The surface this binder covers is a stretch of helix and the beta strand that follows it, on a roadblock/LC7 domain-containing protein from Nocardia tengchongensis. The binder is a 63-residue miniprotein. Every structure and outcome here is computed, with no binding experiment behind it.

Target sequence: MQTDYSINNQQPDIVIAAVNTYLSALRRTVPHLLGSIVSAPDGLLIAEDLPDYLEPTAIAALAAAQTALTQRFAITAHGVDLHNVVIHCHRTGAIVIYPIGESASLTMIVTVDAAIDRIHREAQPVLFNLGQLLALPTTPTLYEH

Starting binder: PRVEVDENGIEYIYIPFIDENGNNVEVRIYFDDDGLILYIDIFIYDPDGDVDIIRIEFHFRPR

Folding the sequences together gives this model.
């Protein structure tokens, strides 16, 4: 069984670089956005663009736990998908979490001055692009074509 | 955890506990008429009586 393609393949490096570019662009264009992360459903950090005082690994783990619980309940009980979660931290800001299909989550951390409706609008193109990017296959030896 | 009624007569699941820093924490979980989580309010009372409030809103869409 050959697994070296996954480890040595430039596609993961190219994917991570593209994700970082989207996160950096988002921080530069969205007012009051402190930064953002992309994480896997198990809580593993894929990419982050956060100020140094925020702990990306802890944020990724909390976002994954919250998303998994909520989405499983919603699908099981009512056949609906979680669209997003907004966490308002009174007087300090907000955290907005978007599932990216079943592959990942985008978490955005904003100040109190942020307009949440603008956050939702600015996030949509990034969510679409990340969804396309992160859905790429990862088993190259068995399914080359 | 138990069912309580808020000041507007709306039922919620009440979860009180003390966190690792000694803060009294009160969690209120609200559901819509269909039984889906609507939002969660978290009240964190530090030892000197100051309160911090976190509200978690859940937004769903049809599959």
């Amino acid at each position: 069984m050959q697994t070296d393609y996954s480890i040595n393949n430039q596609q993961p490096d190219i994917v991570i670089a593209a994700v970082n570019t989207y996160l950096s662009a988002l921080r530069r264009t969205v007012p009051h956005l402190l930064g953002s992360i992309v994480s896997a459903p198990d809580g593993l950090l894929i990419a982050e663009d956060l100020p140094d005082y925020l702990e990306p690994t802890a944020i990724a783990a909390l976002a994954a736990a919250q998303t998994a619980l909520t989405q499983r309940f919603a699908i099981t009980a009512h056949g609906v998908d979680l669209h997003n979660v907004v966490i308002h931290c009174h007087r300090t800001g907000a955290i907005v979490i978007y599932p990216i299909g079943e592959s990942a989550s985008l978490t955005m951390i904003v100040t109190v001055d942020a307009a949440i409706d603008r956050i939702h609008r600015e996030a949509q193109p990034v969510l679409f692009n990340l969804g396309q990017l992160l859905a790429l296959p990862t088993t190259p030896t068995l399914y080359e074509h | 955890p138990r069912v309580e009624v808020d000041e507007n007569g709306i039922e919620y699941i009440y979860i009180p506990f003390i966190d690792e820093n000694g803060n009294n924490v009160e969690v209120r979980i609200y559901f819509d008429d269909d039984g889906l989580i609507l939002y969660i309010d978290i009240f964190i009372y530090d030892p000197d009586g100051d309160v911090d409030i976190i509200r978690i809103e859940f937004h769903f869409r049809p599959r």

The binder's fifth strand pairs with the target's strand through backbone hydrogen bonds, from target Asp81 to His90. Binder Phe58 and Phe60 reach toward the helix, and a loop carrying binder Leu36 rests against it. Each round mutates the binder and is compared with the reference, the best design so far, which is initially the starting binder.

What do leucine 36 to aspartate and isoleucine 53 to valine do to predicted affinity?

Result: They lower it sharply, and no reliable pose emerges. Leu36 lies against target Phe73, Ala74 and His78, where a charge is probably unwelcome. Ile53 pairs with and touches target His90, so its shortening may also contribute.

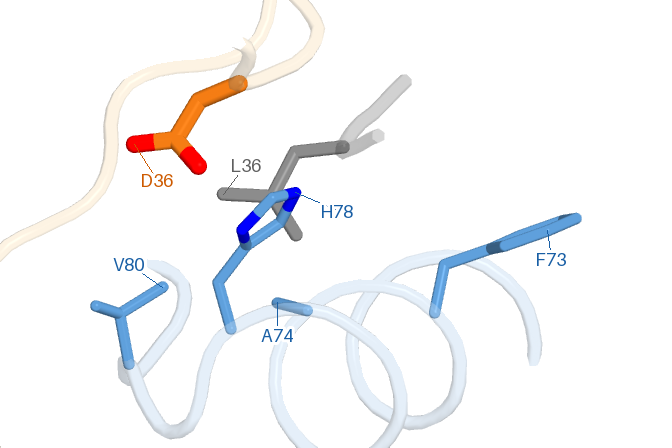
Leucine 36 to aspartate near target Phe73, Ala74, His78 and Val80, with the old side chain gray, the new one orange and the target blue. Each close-up shows one of several predicted models, with close polar atoms joined by dashes; the description keeps to bonds found in a majority of the models.

Would arginine 55 to histidine with phenylalanine 58 to isoleucine hurt the binder's modelled grip?

Result: No, it should hold steady. His55 keeps the backbone bond and packing with target His88, and Ile58, still hydrophobic, meets target Thr70 and Val85 as the ring does. Binder Leu36 slips off target Ala74. The reference stays.

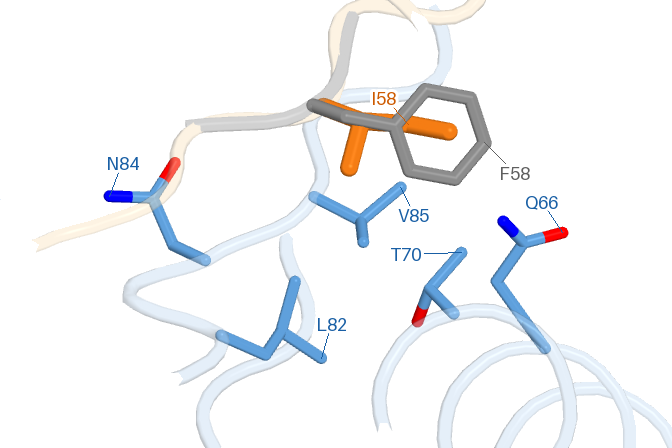
Phenylalanine 58 to isoleucine, with target Gln66, Thr70, Leu82 and Val85.

Do leucine 36 to asparagine and glutamate 57 to isoleucine leave predicted affinity intact?

Result: No, it drops, and the binder's placement becomes uncertain. Asparagine puts a polar group against the helix, while isoleucine cannot make the side-chain hydrogen bond from Glu57 to target His88. Either could be responsible.

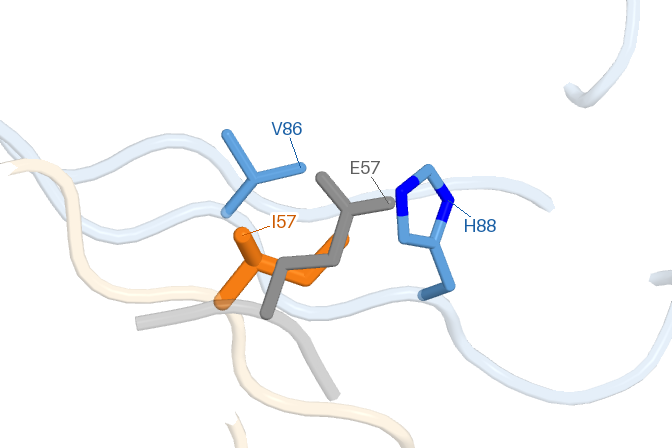
Glutamate 57 to isoleucine, with target Val86 and His88.

What is the expected affinity change for histidine 59 to tyrosine with arginine 61 to aspartate?

Result: A decrease, without a dependable pose. In the reference, His59 pairs with target His83 and Asn84, and Arg61 lies over target Asp81 and His83. An aspartate there might be repelled by Asp81, though the bulkier Tyr59 could matter too.

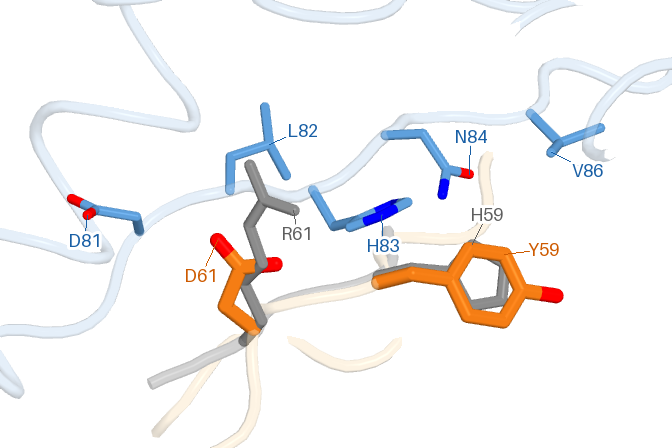
Histidine 59 to tyrosine and arginine 61 to aspartate, with target Asp81, His83 and Asn84.

What do glutamate 57 to aspartate and phenylalanine 60 to methionine do to computed affinity?

Result: They lower it greatly, leaving the complex ill-defined. Phe60 sits between helix and strand, against target Thr70, Ala74, Val80, Asp81 and Leu82. Flexible methionine may fill that space poorly, and the shorter Asp57 may not reach target His88.

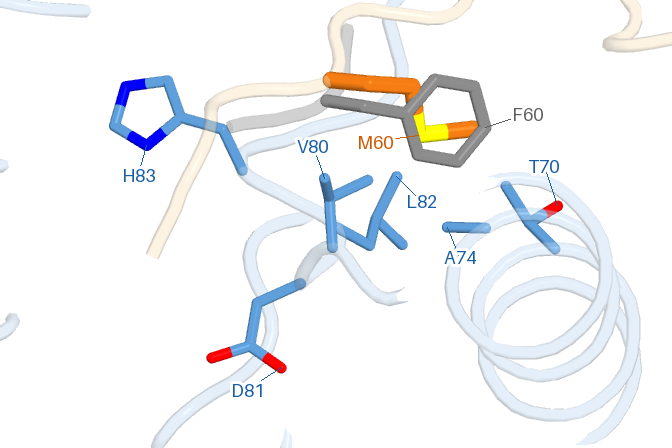
Phenylalanine 60 to methionine, with target Thr70, Ala74, Val80 and Leu82.

Would tyrosine 45 to threonine with aspartate 52 to histidine weaken predicted binding?

Result: No, it improves, and this variant becomes the reference. The contacts do not explain why. Position 45, on the fourth strand, has no lasting target contact either way, His52 gives up Asp52's faint touch on target His90, and binder Leu36 leaves target Ala74.

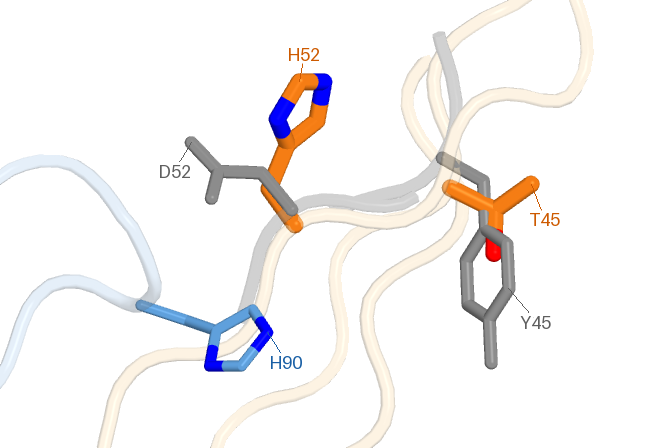
Tyrosine 45 to threonine and aspartate 52 to histidine, with target His90.

Is modelled affinity intact after aspartate 34 to tyrosine and arginine 61 to threonine?

Result: No, it falls. Loop residue 34 only grazes target His78 before and after, and Thr61 keeps the backbone bond to target Asp81 and the packing on Asp81 and His83. Losing a positive charge near Asp81 is a possible cause that the contacts cannot confirm.

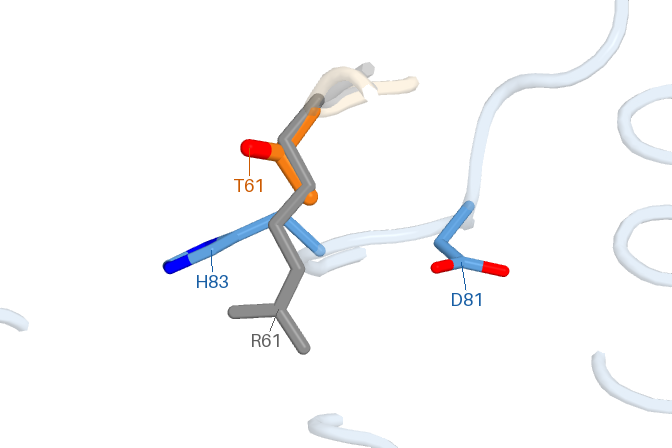
Arginine 61 to threonine, with target Asp81 and His83.

What affinity change is expected from leucine 36 to asparagine with arginine 63 to isoleucine?

Result: A large decrease, with no trustworthy pose. The terminal Arg63 lies along target Gly79 and Val80 and forms a salt bridge with Asp81, which isoleucine cannot do. Leu36, now against target His78 and Val80, turns polar at the same time.

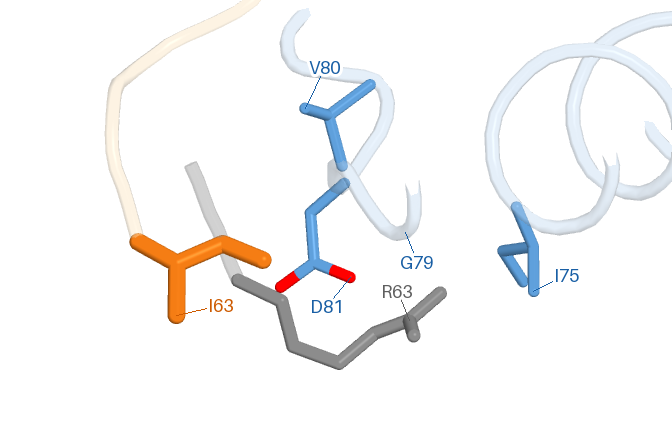
Arginine 63 to isoleucine, with target Ile75, Gly79, Val80 and Asp81.

What happens to predicted affinity with leucine 36 to asparagine and isoleucine 54 to valine?

Result: It falls steeply, and the binder finds no settled position. Ile54 only brushes target Ile87 and His88, and valine is a mild substitute. Suspicion therefore falls on Asn36, which has now accompanied a loss with three different partners.

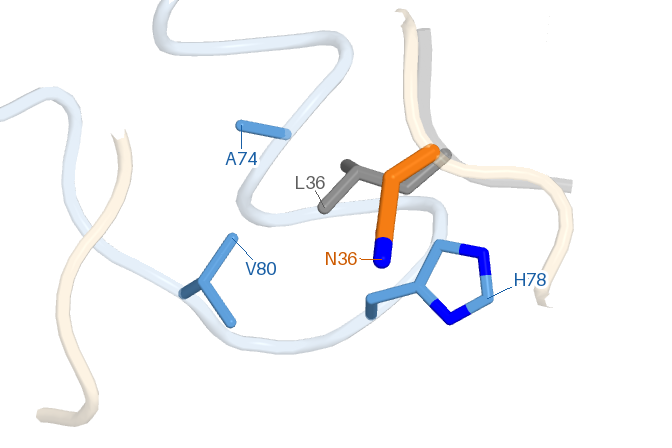
Leucine 36 to asparagine, with target Ala74, His78 and Val80.

Would aspartate 34 to asparagine with phenylalanine 58 to tyrosine hurt the modelled grip?

Result: No, it improves greatly, giving a new reference. Tyr58 keeps target Thr70 and Val85, adds Leu82 and hydrogen-bonds to Gln66, as its hydroxyl allows. Asn34 makes a backbone hydrogen bond to target His78, and binder Leu36 moves from Val80 back to Ala74. Binder Arg61 and Arg63 give up some contact. Either mutation may supply the gain.

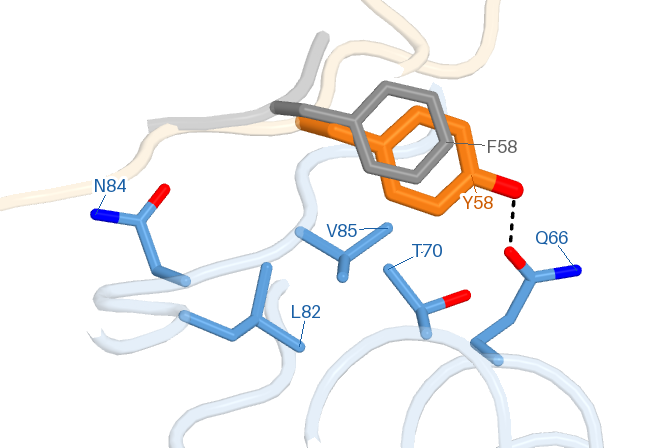
Phenylalanine 58 to tyrosine, with target Gln66, Thr70, Leu82 and Val85.

Do leucine 36 to tyrosine and arginine 55 to isoleucine preserve computed affinity?

Result: No, it drops a long way. Tyr36 touches target His78 and Val80 but loses Phe73 and Ala74, and binder Tyr58 loses target Leu82. Ile55 retains the contacts with target His88, which suggests that the ring at 36 fits poorly.

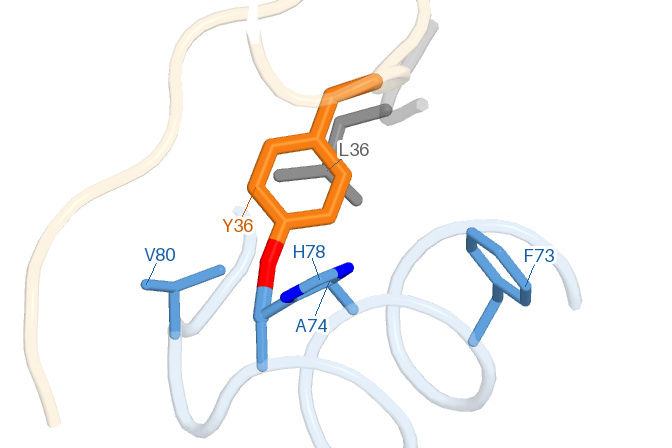
Leucine 36 to tyrosine, with target Phe73, Ala74, His78 and Val80.

What is the expected affinity change for arginine 55 to leucine with glutamate 57 to arginine?

Result: A decrease, although binder Asn34 gains packing on target His78. Leu55 keeps its contacts with target His88. Arg57 still pairs with target Val86 but loses both the hydrogen bond and the packing on His88, the likelier cause.

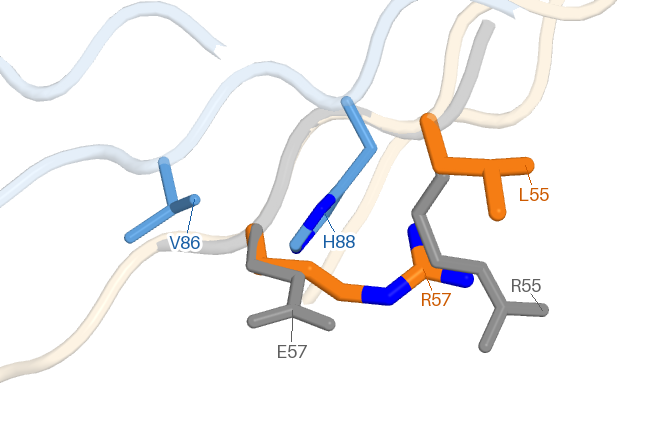
Arginine 55 to leucine and glutamate 57 to arginine, with target Val86 and His88.

What do threonine 45 to tyrosine and tyrosine 58 to proline do to predicted affinity?

Result: They lower it sharply, and no clear pose remains. Proline removes the ring that meets target Gln66, Thr70, Leu82 and Val85, and probably distorts the pairing strand. Tyr45 also reverses part of an earlier gain, away from the interface.

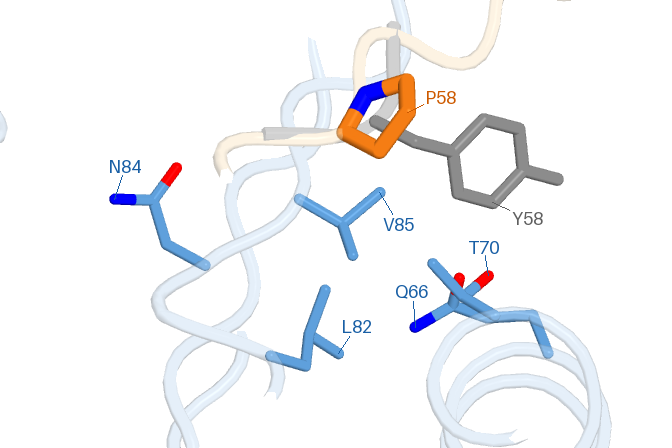
Tyrosine 58 to proline, with target Gln66, Thr70, Leu82 and Val85.

Would isoleucine 54 to lysine with phenylalanine 60 to valine loosen the computed grip?

Result: Yes, severely, and the docking becomes unreliable. Valine is probably too small to span the space from target Thr70 and Ala74 to Val80 and Leu82. Lys54 meanwhile brings a charge close to target Ile87.

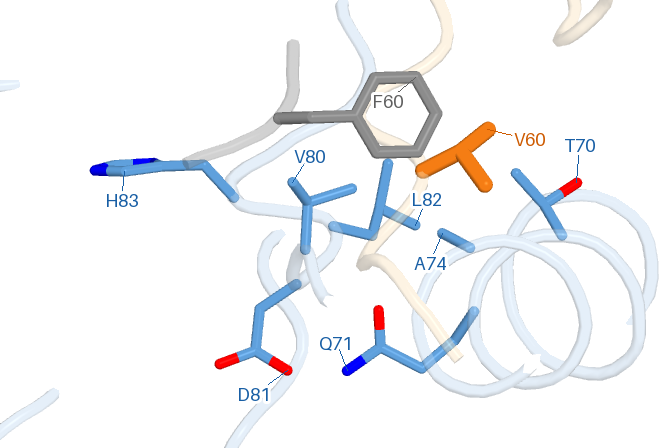
Phenylalanine 60 to valine, laid onto the reference's pose, with target Thr70, Ala74, Val80 and Leu82.

Do arginine 55 to histidine and tyrosine 58 to isoleucine leave predicted affinity intact?

Result: No, it falls far, with no convincing pose. The same two residues were tolerated earlier, but isoleucine now replaces a tyrosine that bonds to target Gln66 and reaches Leu82. That may explain the drop, though not the loss of the pose.

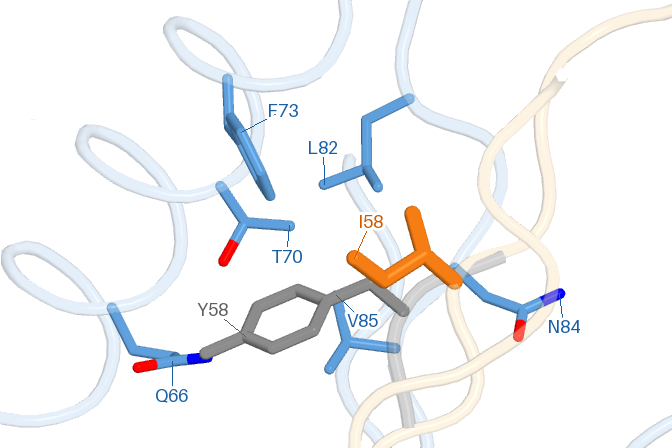
Tyrosine 58 to isoleucine, with target Gln66, Thr70, Leu82 and Val85.

What affinity change is expected from tyrosine 58 to histidine with arginine 61 to valine?

Result: A large decrease, with the placement in doubt. Histidine is shorter and more polar than tyrosine, so it may miss target Gln66 and suit Leu82 and Val85 less well. Val61 also removes the long, charged side chain lying on target His83.

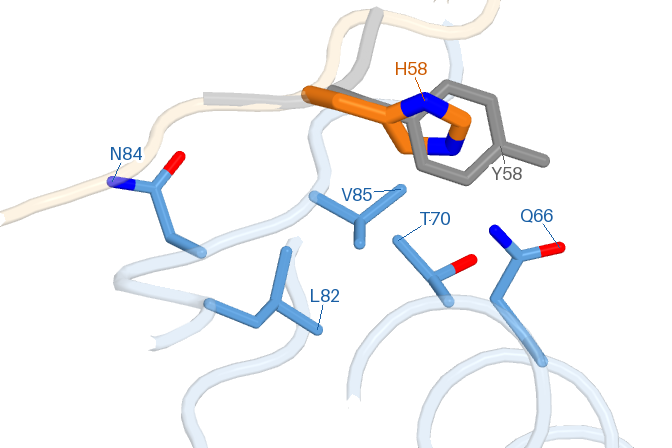
Tyrosine 58 to histidine, with target Gln66, Thr70, Leu82 and Val85.

What do leucine 36 to isoleucine and tyrosine 58 to phenylalanine do to modelled affinity?

Result: They lower it greatly. Ile36 keeps only target His78, while binder Phe31 and Ile37 take up contact with Phe73. Phe58 touches target Leu69 and Val85 but loses Gln66, Thr70 and Leu82. Both leucine's shape and tyrosine's hydroxyl may matter.

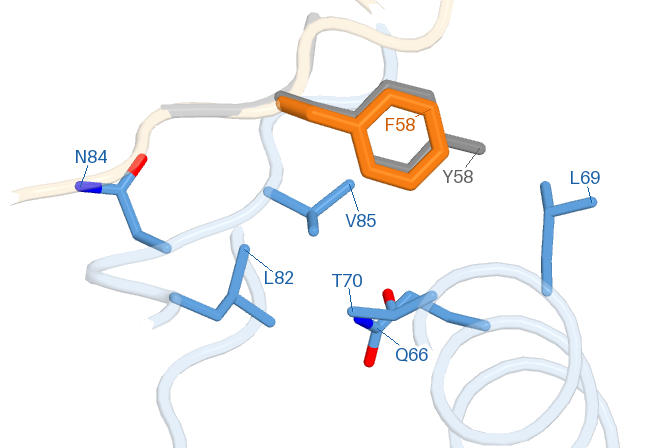
Tyrosine 58 to phenylalanine, with target Gln66, Leu69, Thr70 and Val85.

Would leucine 38 to glutamate with phenylalanine 60 to tyrosine hurt predicted binding?

Result: No, it improves, and the variant becomes the reference. Tyr60 keeps the ring's contacts with target Thr70, Ala74, Val80, Asp81 and Leu82, and position 38, on the fourth strand, stays clear of the target. Binder Asn34 gains packing on target His78, but the contacts otherwise leave the improvement unexplained.

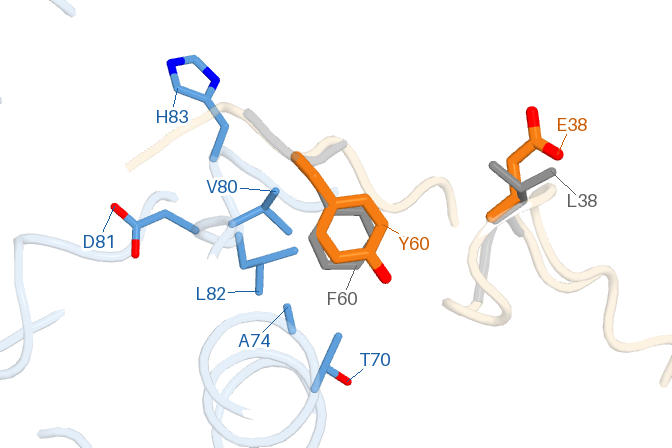
Leucine 38 to glutamate and phenylalanine 60 to tyrosine, with target Thr70, Ala74, Val80 and Leu82.

This last reference is the best design overall, predicted to bind far better than the start and with a confidently modelled interface. It carries Asn34, Glu38, Thr45, His52, Tyr58 and Tyr60.

Final binder: PRVEVDENGIEYIYIPFIDENGNNVEVRIYFDDNGLIEYIDIFITDPDGDVHIIRIEYHYRPR

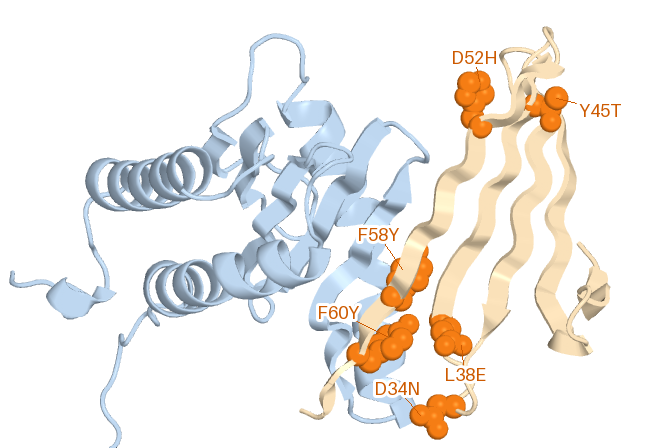
The final complex, with the target pale blue, the binder pale orange and the side chains that differ from the start as orange spheres.

Because mutations came in pairs, what this target wants from any one position is an inference. The predictions favor an unbroken binder strand, from 53 to 61, paired with the target's strand and presenting two aromatic rings toward the helix. Tyrosine is favored at 58, where it packs on target Thr70, Leu82 and Val85 and bonds to Gln66, and tyrosine or phenylalanine at 60. They also favor leucine at 36 against target Phe73, Ala74 and His78, with asparagine nearby at 34, glutamate at 57 for target His88, and arginines at 61 and 63 near target Asp81. Position 55 keeps its contacts with several different side chains.

The predictions argue against polar or differently shaped residues at 36, methionine or valine at 60, proline in the pairing strand, and giving up Tyr58, Glu57 or the arginines at 61 and 63.